Mutating a nanobody against EACC1

The starting design is a nanobody modelled against EACC1 (effector-associated constant component) from an unclassified Streptomyces. Its CDR1 and CDR2 loops rest on a helical surface, while CDR3 reaches across to pair with a target strand. Every structure and binding effect here is inferred by computation, not observed.

Target sequence: MRVTLQIDGDSTEGDVRSLFEWLLLDRTIRREVRVEMTSSSLPLPGQQGAPLDLVSLVLGSGISAGSLGVSIASWRATRPQKPTITVERADGSKVTITGATRDEAQHLIEQLLEE

Starting binder: QVQLVESGGGLVQAGGSLRLSCAASGRSFSSLLFAWFRQAPGKEREFVAAVSPESQTKYADSVKGRFTISRDNAKNTVFLQMNSLKPEDTAVYYCAALDLSRLRVDYDDFDYWGQGTQVTVSS

Folding the sequences together gives this model.
């Protein structure tokens, strides 16, 4: 299953790298998930690359929606200014997390990934 | 590449403390994610703690609240402070590193491993 996490905030590229590093701290994620930082847009003419604003995930069969939801929500809770995260499945289903508590964010992400 | 050398292991009584060090040599210290693993005789190697380039941390449930991982980028060194040690913490402790300078990680294990340092906790 492919999932994209779009990060929206004051330091988007810093938050993208922080989330990338956070996910790779988790052994289950390292074994069961391919993690990639990428951009939602093409570079502008003359630009040497588009800003990184996405974390792209390819989920293996051994990762649960709950454990991934916990990891992402816990990361967001550590940020001084909680970034807006849009979680999107390959089929176009998505949830945007803006003002949610840690537990609310975890639940929303888990619900999206289970469906 | 990167070489990792652990030190600070030894014999300590239950309830005591030890601080392990992992000296990293080579390039790219600032882009490395570090972890401590441990292996007791007859058991599989298990995760203990990890620290990211941004100094984010994660701990195994069995050590959470007792162990602290940290890194000193100026000294190219990673530490594991182990407090309230139990006989169950007896193991060879290994430092490992994963290079995060790349944009994608594909189902990887750690790139570099130290030789290990013995920790023995007596009751």
């Amino acid at each position: 299953m492919r999932v994209t996490l779009q990060i929206d905030g004051d330091s988007t590229e810093g938050d993208v790298r922080s989330l990338f590093e956070w996910l790779l701290l988790d052994r289950t994620i390292r074994r069961e998930v391919r993690v990639e930082m990428t951009s939602s847009s093409l570079p502008l003419p003359g630009q040497q690359g588009a800003p990184l604003d996405l974390v792209s995930l390819v989920l293996g069969s051994g990762i649960s929606a709950g454990s991934l939801g916990v990891s992402i929500a816990s990361w967001r809770a550590t940020r001084p200014q909680k970034p807006t995260i849009t979680v999107e499945r390959a089929d176009g289903s998505k949830v945007t997390i803006t003002g949610a508590t840690r537990d609310e964010a975890q639940h929303l992400i888990e619900q999206l990934l289970e469906e | 590449q990167v070489q990792l050398v652990e030190s600070g292991g030894g014999l300590v009584q239950a309830g005591g403390s030890l601080r392990l060090s992992c000296a990293a040599s080579g390039r790219s210290f600032s882009s490395l994610l570090f972890a401590w693993f441990r292996q007791a005789p007859g058991k599989e190697r298990e995760f203990v703690a990890a620290v990211s380039p941004e100094s984010q941390t994660k701990y195994a449930d069995s050590v959470k609240g007792r162990f602290t991982i940290s890194r000193d980028n100026a000294k190219n060194t990673v530490f594991l402070q182990m407090n309230s040690l139990k006989p169950e913490d007896t193991a060879v402790y290994y430092c490992a590193a994963l290079d995060l300078s790349r944009l994608r990680v594909d189902y990887d294990d750690f790139d570099y491993w130290g030789q290990g340092t013995q920790v023995t906790v007596s009751s």

Numbering runs sequentially along each chain, not by an antibody scheme. Mutations are always in the binder. Each mutant is compared with the parent sequence, the best design up to that point.

1. Q: After the Q56I mutation, does predicted binding go down? A: Yes, it goes down. The binder's Q56, in CDR2, hydrogen-bonds to the target's S18 and rests against its W22. Isoleucine cannot make those bonds, and its branch next to the backbone may fit awkwardly. The mutant's position is uncertain, so the cause is too.

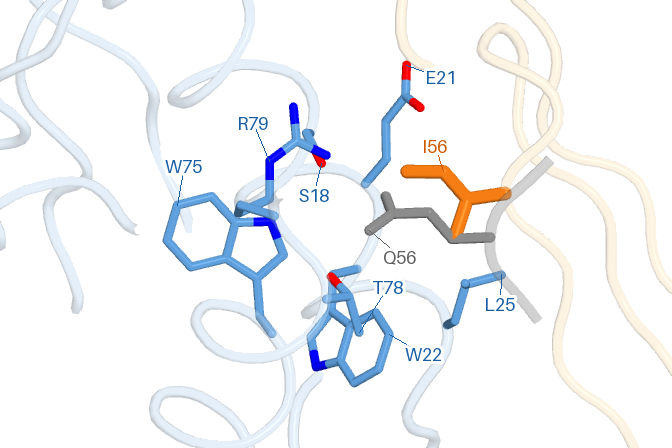
Q56I near the target's S18 and W22, with the old side chain gray, the new one orange and target residues blue. Here and below, any dashes link polar atoms that lie close in one sampled model; the discussion ignores those that don't recur across predictions.

2. Q: Should the L103I, Y107D mutant be expected to bind worse than the parent sequence? A: Yes, worse. In CDR3, the binder's L103 pairs backbones with the target's M37, and Y107 lies along target residues E32 to R34. No reliable placement emerges, and either the altered branching or the new charge could be responsible.

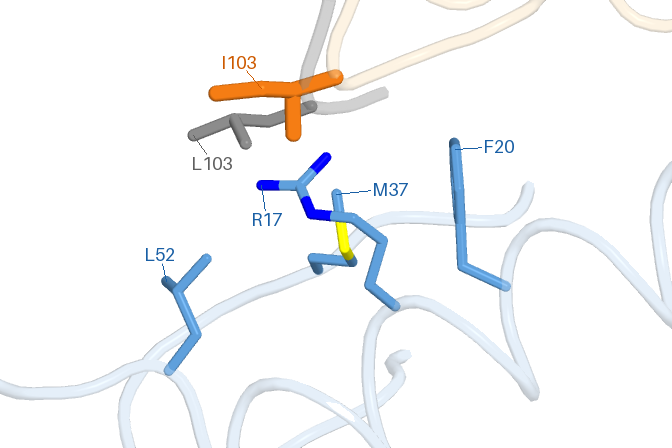
L103I beside the target's M37 and L52.

3. Q: Were the binder to carry Q56N and R104Y, how would it fare? A: Far worse, by prediction. Asparagine shortens the reach toward the target's S18, while tyrosine puts a rigid ring where the binder's R104 meets the target's R34 and E36. Removing a positive charge near R34 might seem helpful, but this poorly placed double mutant cannot isolate that effect.

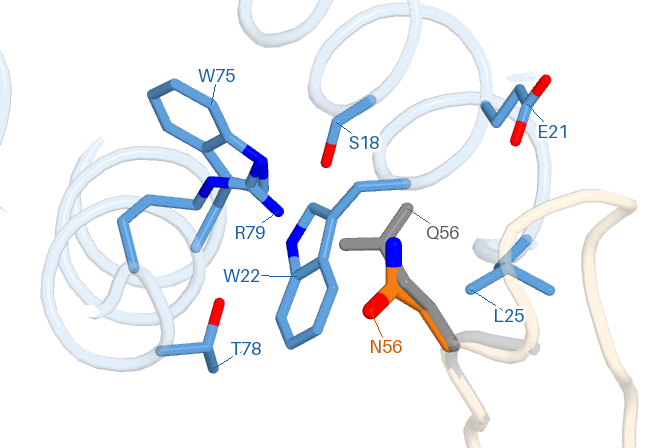
Q56N near the target's S18 and W22.

4. Q: Could L100M give a tighter predicted hold? A: No, a looser one. The binder's L100, in CDR3, sits against the target's F20 and E21. Methionine is also hydrophobic but more flexible, and may fill this spot less snugly, although its contacts cannot be established.

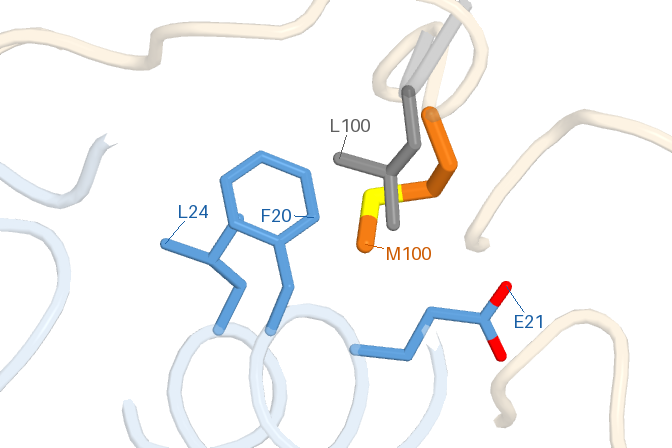
L100M beside the target's F20, E21 and L24.

5. Q: Does modelled binding fall with S52G and L103G? A: Yes, steeply. The binder's S52 touches the target's L25, and L103 pairs with its M37. Glycines remove both side chains and may loosen both loops. With no dependable pose, the blame cannot be divided.

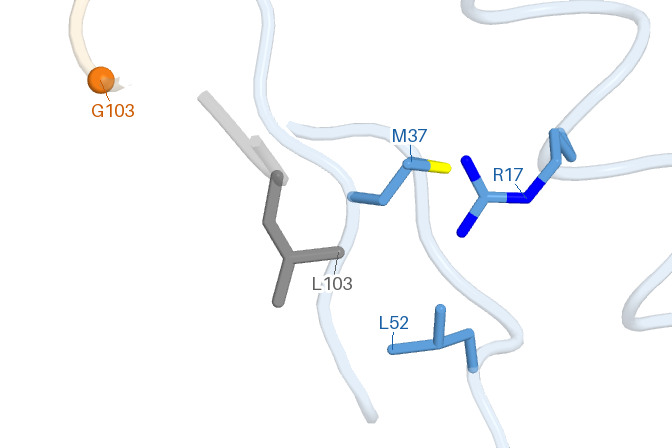
L103G near the target's M37 and L52.

6. Q: Would we expect K58H with D106T to bind worse than the parent sequence? A: Yes, worse. The binder's K58 forms a salt bridge with the target's D26, and its D106 forms one with the target's R34. Threonine and a mostly neutral histidine would give these up, a plausible cost, though the new arrangement is unresolved.

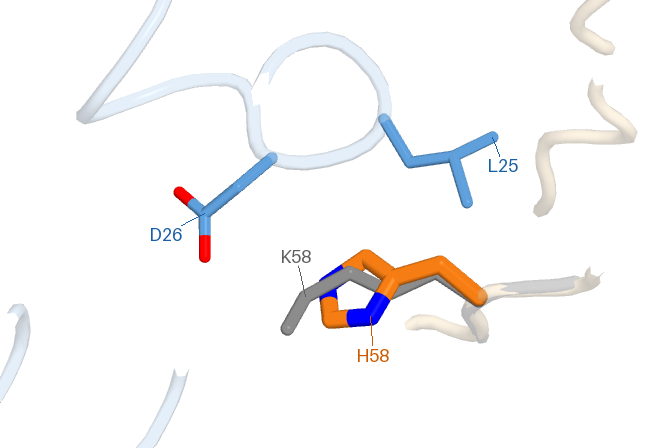
K58H beside the target's L25 and D26.

7. Q: How would a binder carrying P53V compare? A: It is predicted to do worse. The binder's P53 leans on the target's E21. Proline restricts the backbone, so valine may leave CDR2 less well shaped for the helix. The model cannot place this mutant firmly enough to check.

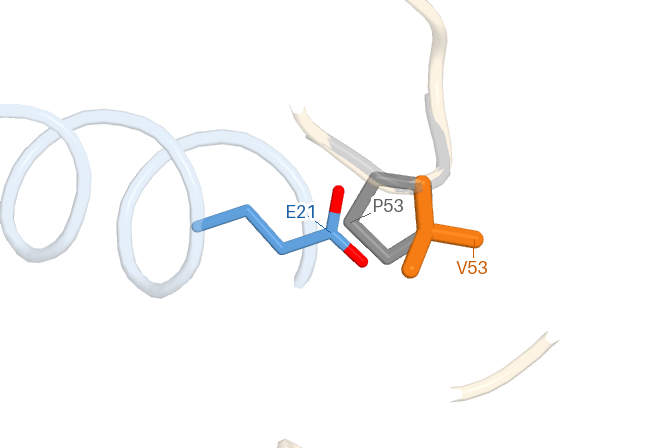
P53V next to the target's E21.

8. Q: Might Q56L tighten the modelled hold? A: No, the hold stays similar, and the parent sequence is retained. Leucine gives up the hydrogen bonds to the target's S18 but still lies against its W22. Those bonds therefore seem dispensable, and isoleucine's poorer result may reflect its shape.

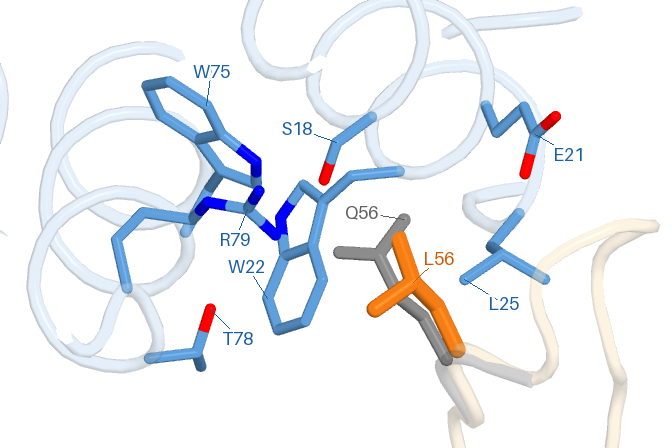
Q56L near the target's S18 and W22.

9. Q: With F110Y, does computed binding drop? A: No, it rises, and this mutant becomes the parent sequence. The binder's F110, in CDR3, lies against the target's R30, which tyrosine only grazes. Elsewhere, the binder's F37, S52 and L103 gain contact with the target's R27, E21 and L52 respectively, while its D106 eases off the target's R34. The benefit may come from this resettling, since the local contact does not explain it.

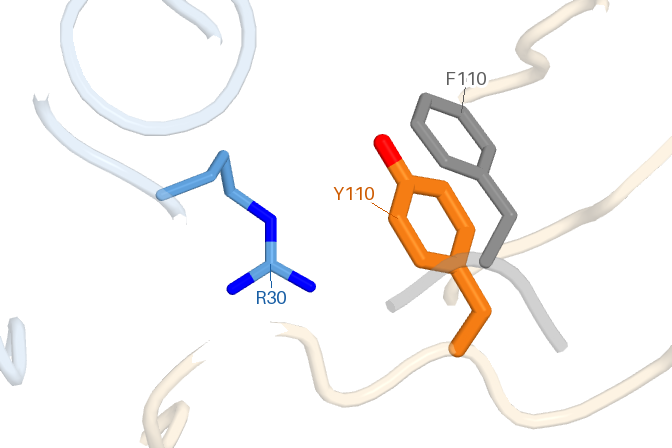
F110Y beside the target's R30.

10. Q: Should L103V be predicted to bind worse than the parent sequence? A: Yes, worse. Valine keeps the backbone bond and contact with the target's M37 but no longer reaches its L52, suggesting that leucine's length matters. The binder's S52 also loses the target's E21, while its L100 gains a backbone hydrogen bond to the target's R17.

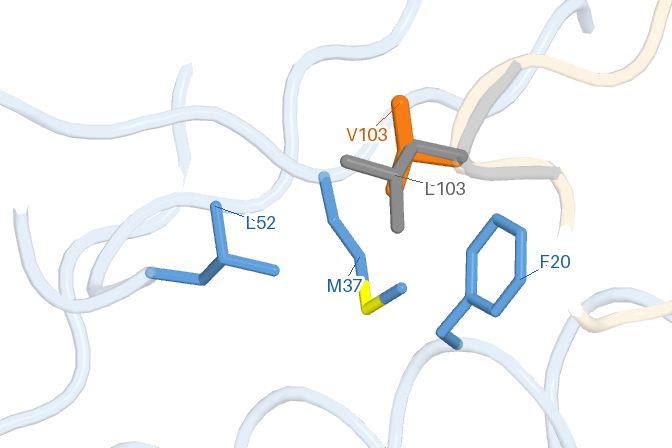
L103V near the target's F20, M37 and L52.

11. Q: If the binder carried L33Y, how would it do? A: Far worse, the model predicts. The binder's L33, in CDR1, nestles against the target's L24 and L25. A larger ring with a polar tip probably crowds this hydrophobic patch, though no trustworthy pose shows it.

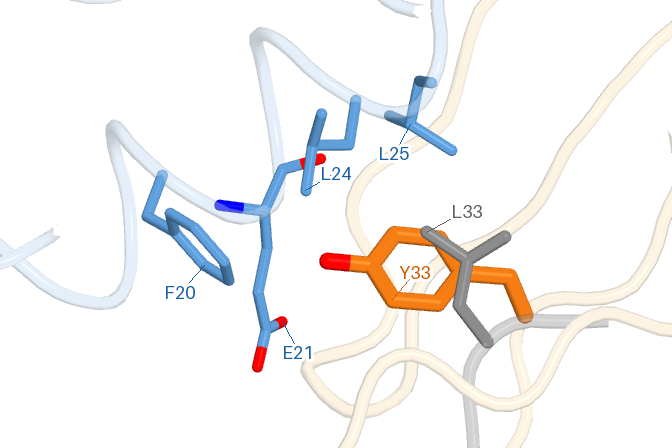
L33Y facing the target's L24 and L25.

12. Q: Could K58W strengthen the predicted grip? A: No, it becomes far looser. In this parent sequence, the binder's K58 rests on the target's L25, and earlier it also paired with neighboring D26. Tryptophan is bulky and uncharged, and either property could hurt. Where the mutant sits is unclear.

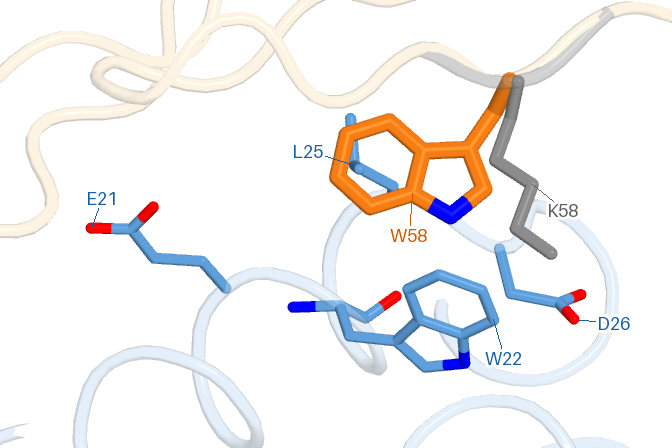
K58W beside the target's L25 and D26.

13. Q: After L33Y and Q56T together, does predicted binding decline? A: Yes, sharply, and the placement is again unreliable. The binder's Q56 now only brushes the target's S18, E21, W22 and L25. Tyrosine facing the target's L24 and L25 was already very costly alone, so little can be learned about threonine.

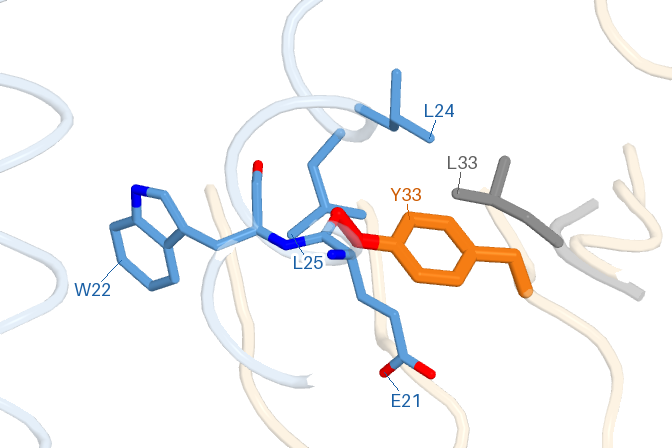
L33Y near the target's W22, L24 and L25.

14. Q: Is the D109N mutant expected to bind worse than the parent sequence? A: Yes, far worse. The binder's D109, in CDR3, hydrogen-bonds through its backbone to the target's R30. Asparagine could in principle do the same, yet the model finds no settled arrangement. The contacts leave this large loss unexplained.

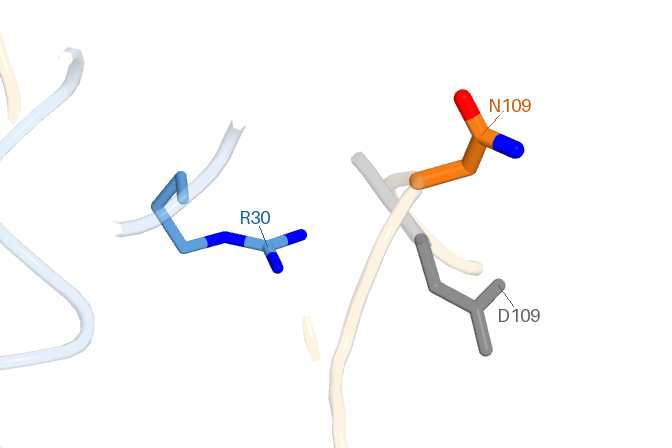
D109N next to the target's R30.

15. Q: Were L33K and Y107K introduced, how would the binder fare? A: Far worse, according to the prediction. One lysine would face the target's hydrophobic L24 and L25. The other replaces a ring lying along the target's R31 to R34, an arginine-rich stretch. Both charges look ill suited, but neither is isolated and the pose is doubtful.

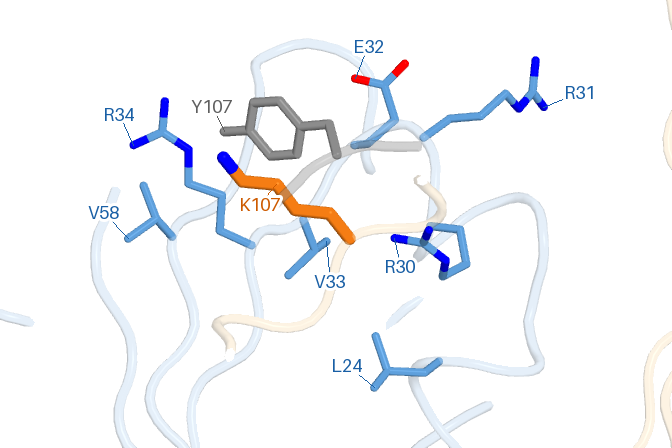
Y107K near the target's R30, R31 and R34.

16. Q: Could S52K with P53R give a firmer computed hold? A: No, a far looser one. The binder's S52 and P53 both touch the target's E21, with S52 also meeting its L25. Positive charges might attract glutamate, but these long side chains may lack room. No clear binding position emerges.

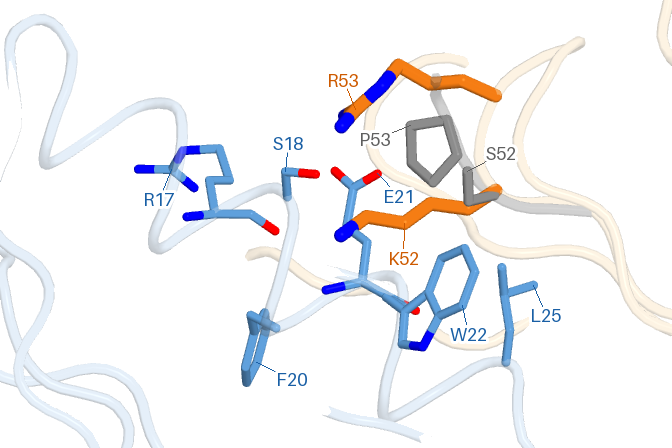
S52K and P53R near the target's E21 and L25.

17. Q: Does D109M lower predicted binding? A: No, it raises it, and the mutation is carried forward. Methionine keeps the backbone hydrogen bond to the target's R30. The binder's L100 gains a backbone bond to the target's R17, while its S52 and P53 slip off the target's E21 and its L103 loses side-chain contact with the target's M37. Asparagine also removes the charge, so neutrality cannot be the whole explanation, and the contacts offer no clear one.

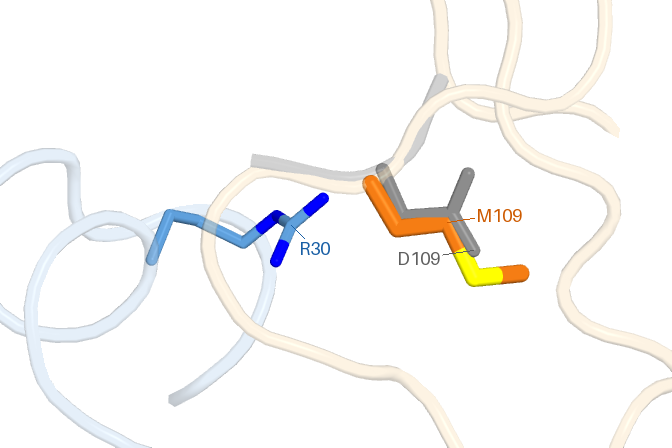
D109M next to the target's R30.

18. Q: Should we expect E54L with Y107G to bind worse than the parent sequence? A: No, it should bind better, and both mutations are kept. The binder's E54 only skims the target's like-charged E21, whereas leucine settles against the target's R17, S18 and E21, with a backbone bond to E21. The binder's S52 and P53 regain that glutamate, S52 with a hydrogen bond. G107 trades tyrosine's contacts for a backbone bond to the target's R30, as the binder's D108 loses its own and F47 leaves the target's R27. Reduced repulsion and a more pliable CDR3 may both help, but neither mutation is tested alone.

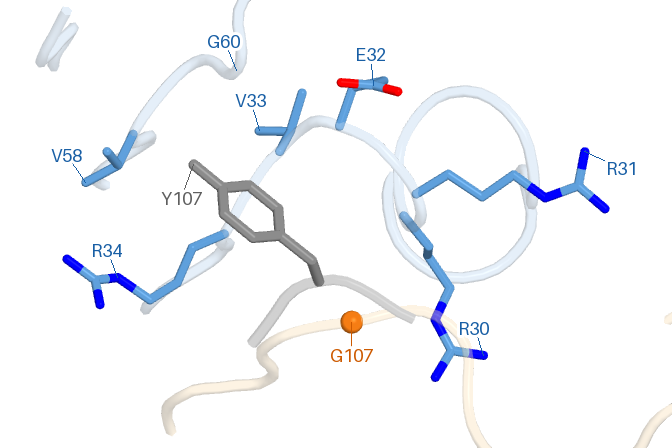
Y107G near the target's R30, V33 and R34.

19. Q: How would the binder fare with S52Y and R104K? A: Far worse, in the model, with no secure placement. Tyrosine may be too large where the binder's S52 hydrogen-bonds to the target's E21 and touches its L25. Lysine keeps the positive charge beside the target's R34 and E36 but changes its shape. Either could contribute.

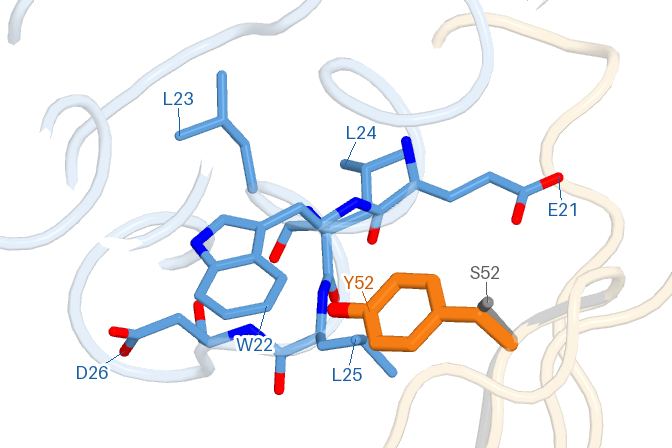
S52Y near the target's E21, W22 and L25.

The best design is mutant 18, carrying E54L, Y107G, D109M and F110Y. It is predicted to bind far better than the start, with a confidently modelled interface.

Final binder: QVQLVESGGGLVQAGGSLRLSCAASGRSFSSLLFAWFRQAPGKEREFVAAVSPLSQTKYADSVKGRFTISRDNAKNTVFLQMNSLKPEDTAVYYCAALDLSRLRVDGDMYDYWGQGTQVTVSS

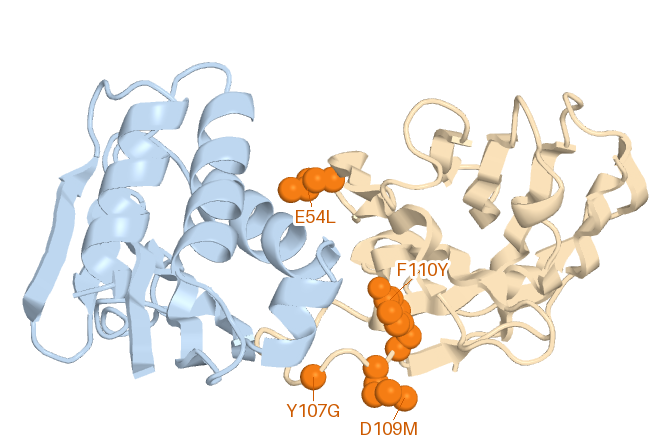
The final complex, with the target pale blue, the binder pale orange and side chains that differ from the start as orange spheres.

On the target's helical face, the predictions favor compact hydrophobic side chains: binder L33, L100 and V105 around the target's L24, with L33 also covering L25. Near the target's E21, they favor the binder's small S52 and P53, plus leucine at 54, which arrived together with G107. Binder position 56 accepts glutamine or leucine against the target's W22.

Along the strand, the favored design pairs the backbones of binder L103 and V105 with the target's M37 and V35, and L103 is long enough to reach the target's L52. Salt bridges join binder K58 to target D26, binder D106 to target R34, and binder D108 to target R27 and R31. The target's R30 takes backbone hydrogen bonds from binder G107 and M109, and both contact and a hydrogen bond from Y110.

The predictions argue against tyrosine at binder position 33, valine at 53 or 103, isoleucine at 56, tryptophan at 58, methionine at 100 and asparagine at 109. Large residues at 52 and lysines at 33 and 107 also look unfavorable, though that evidence comes only from double mutants.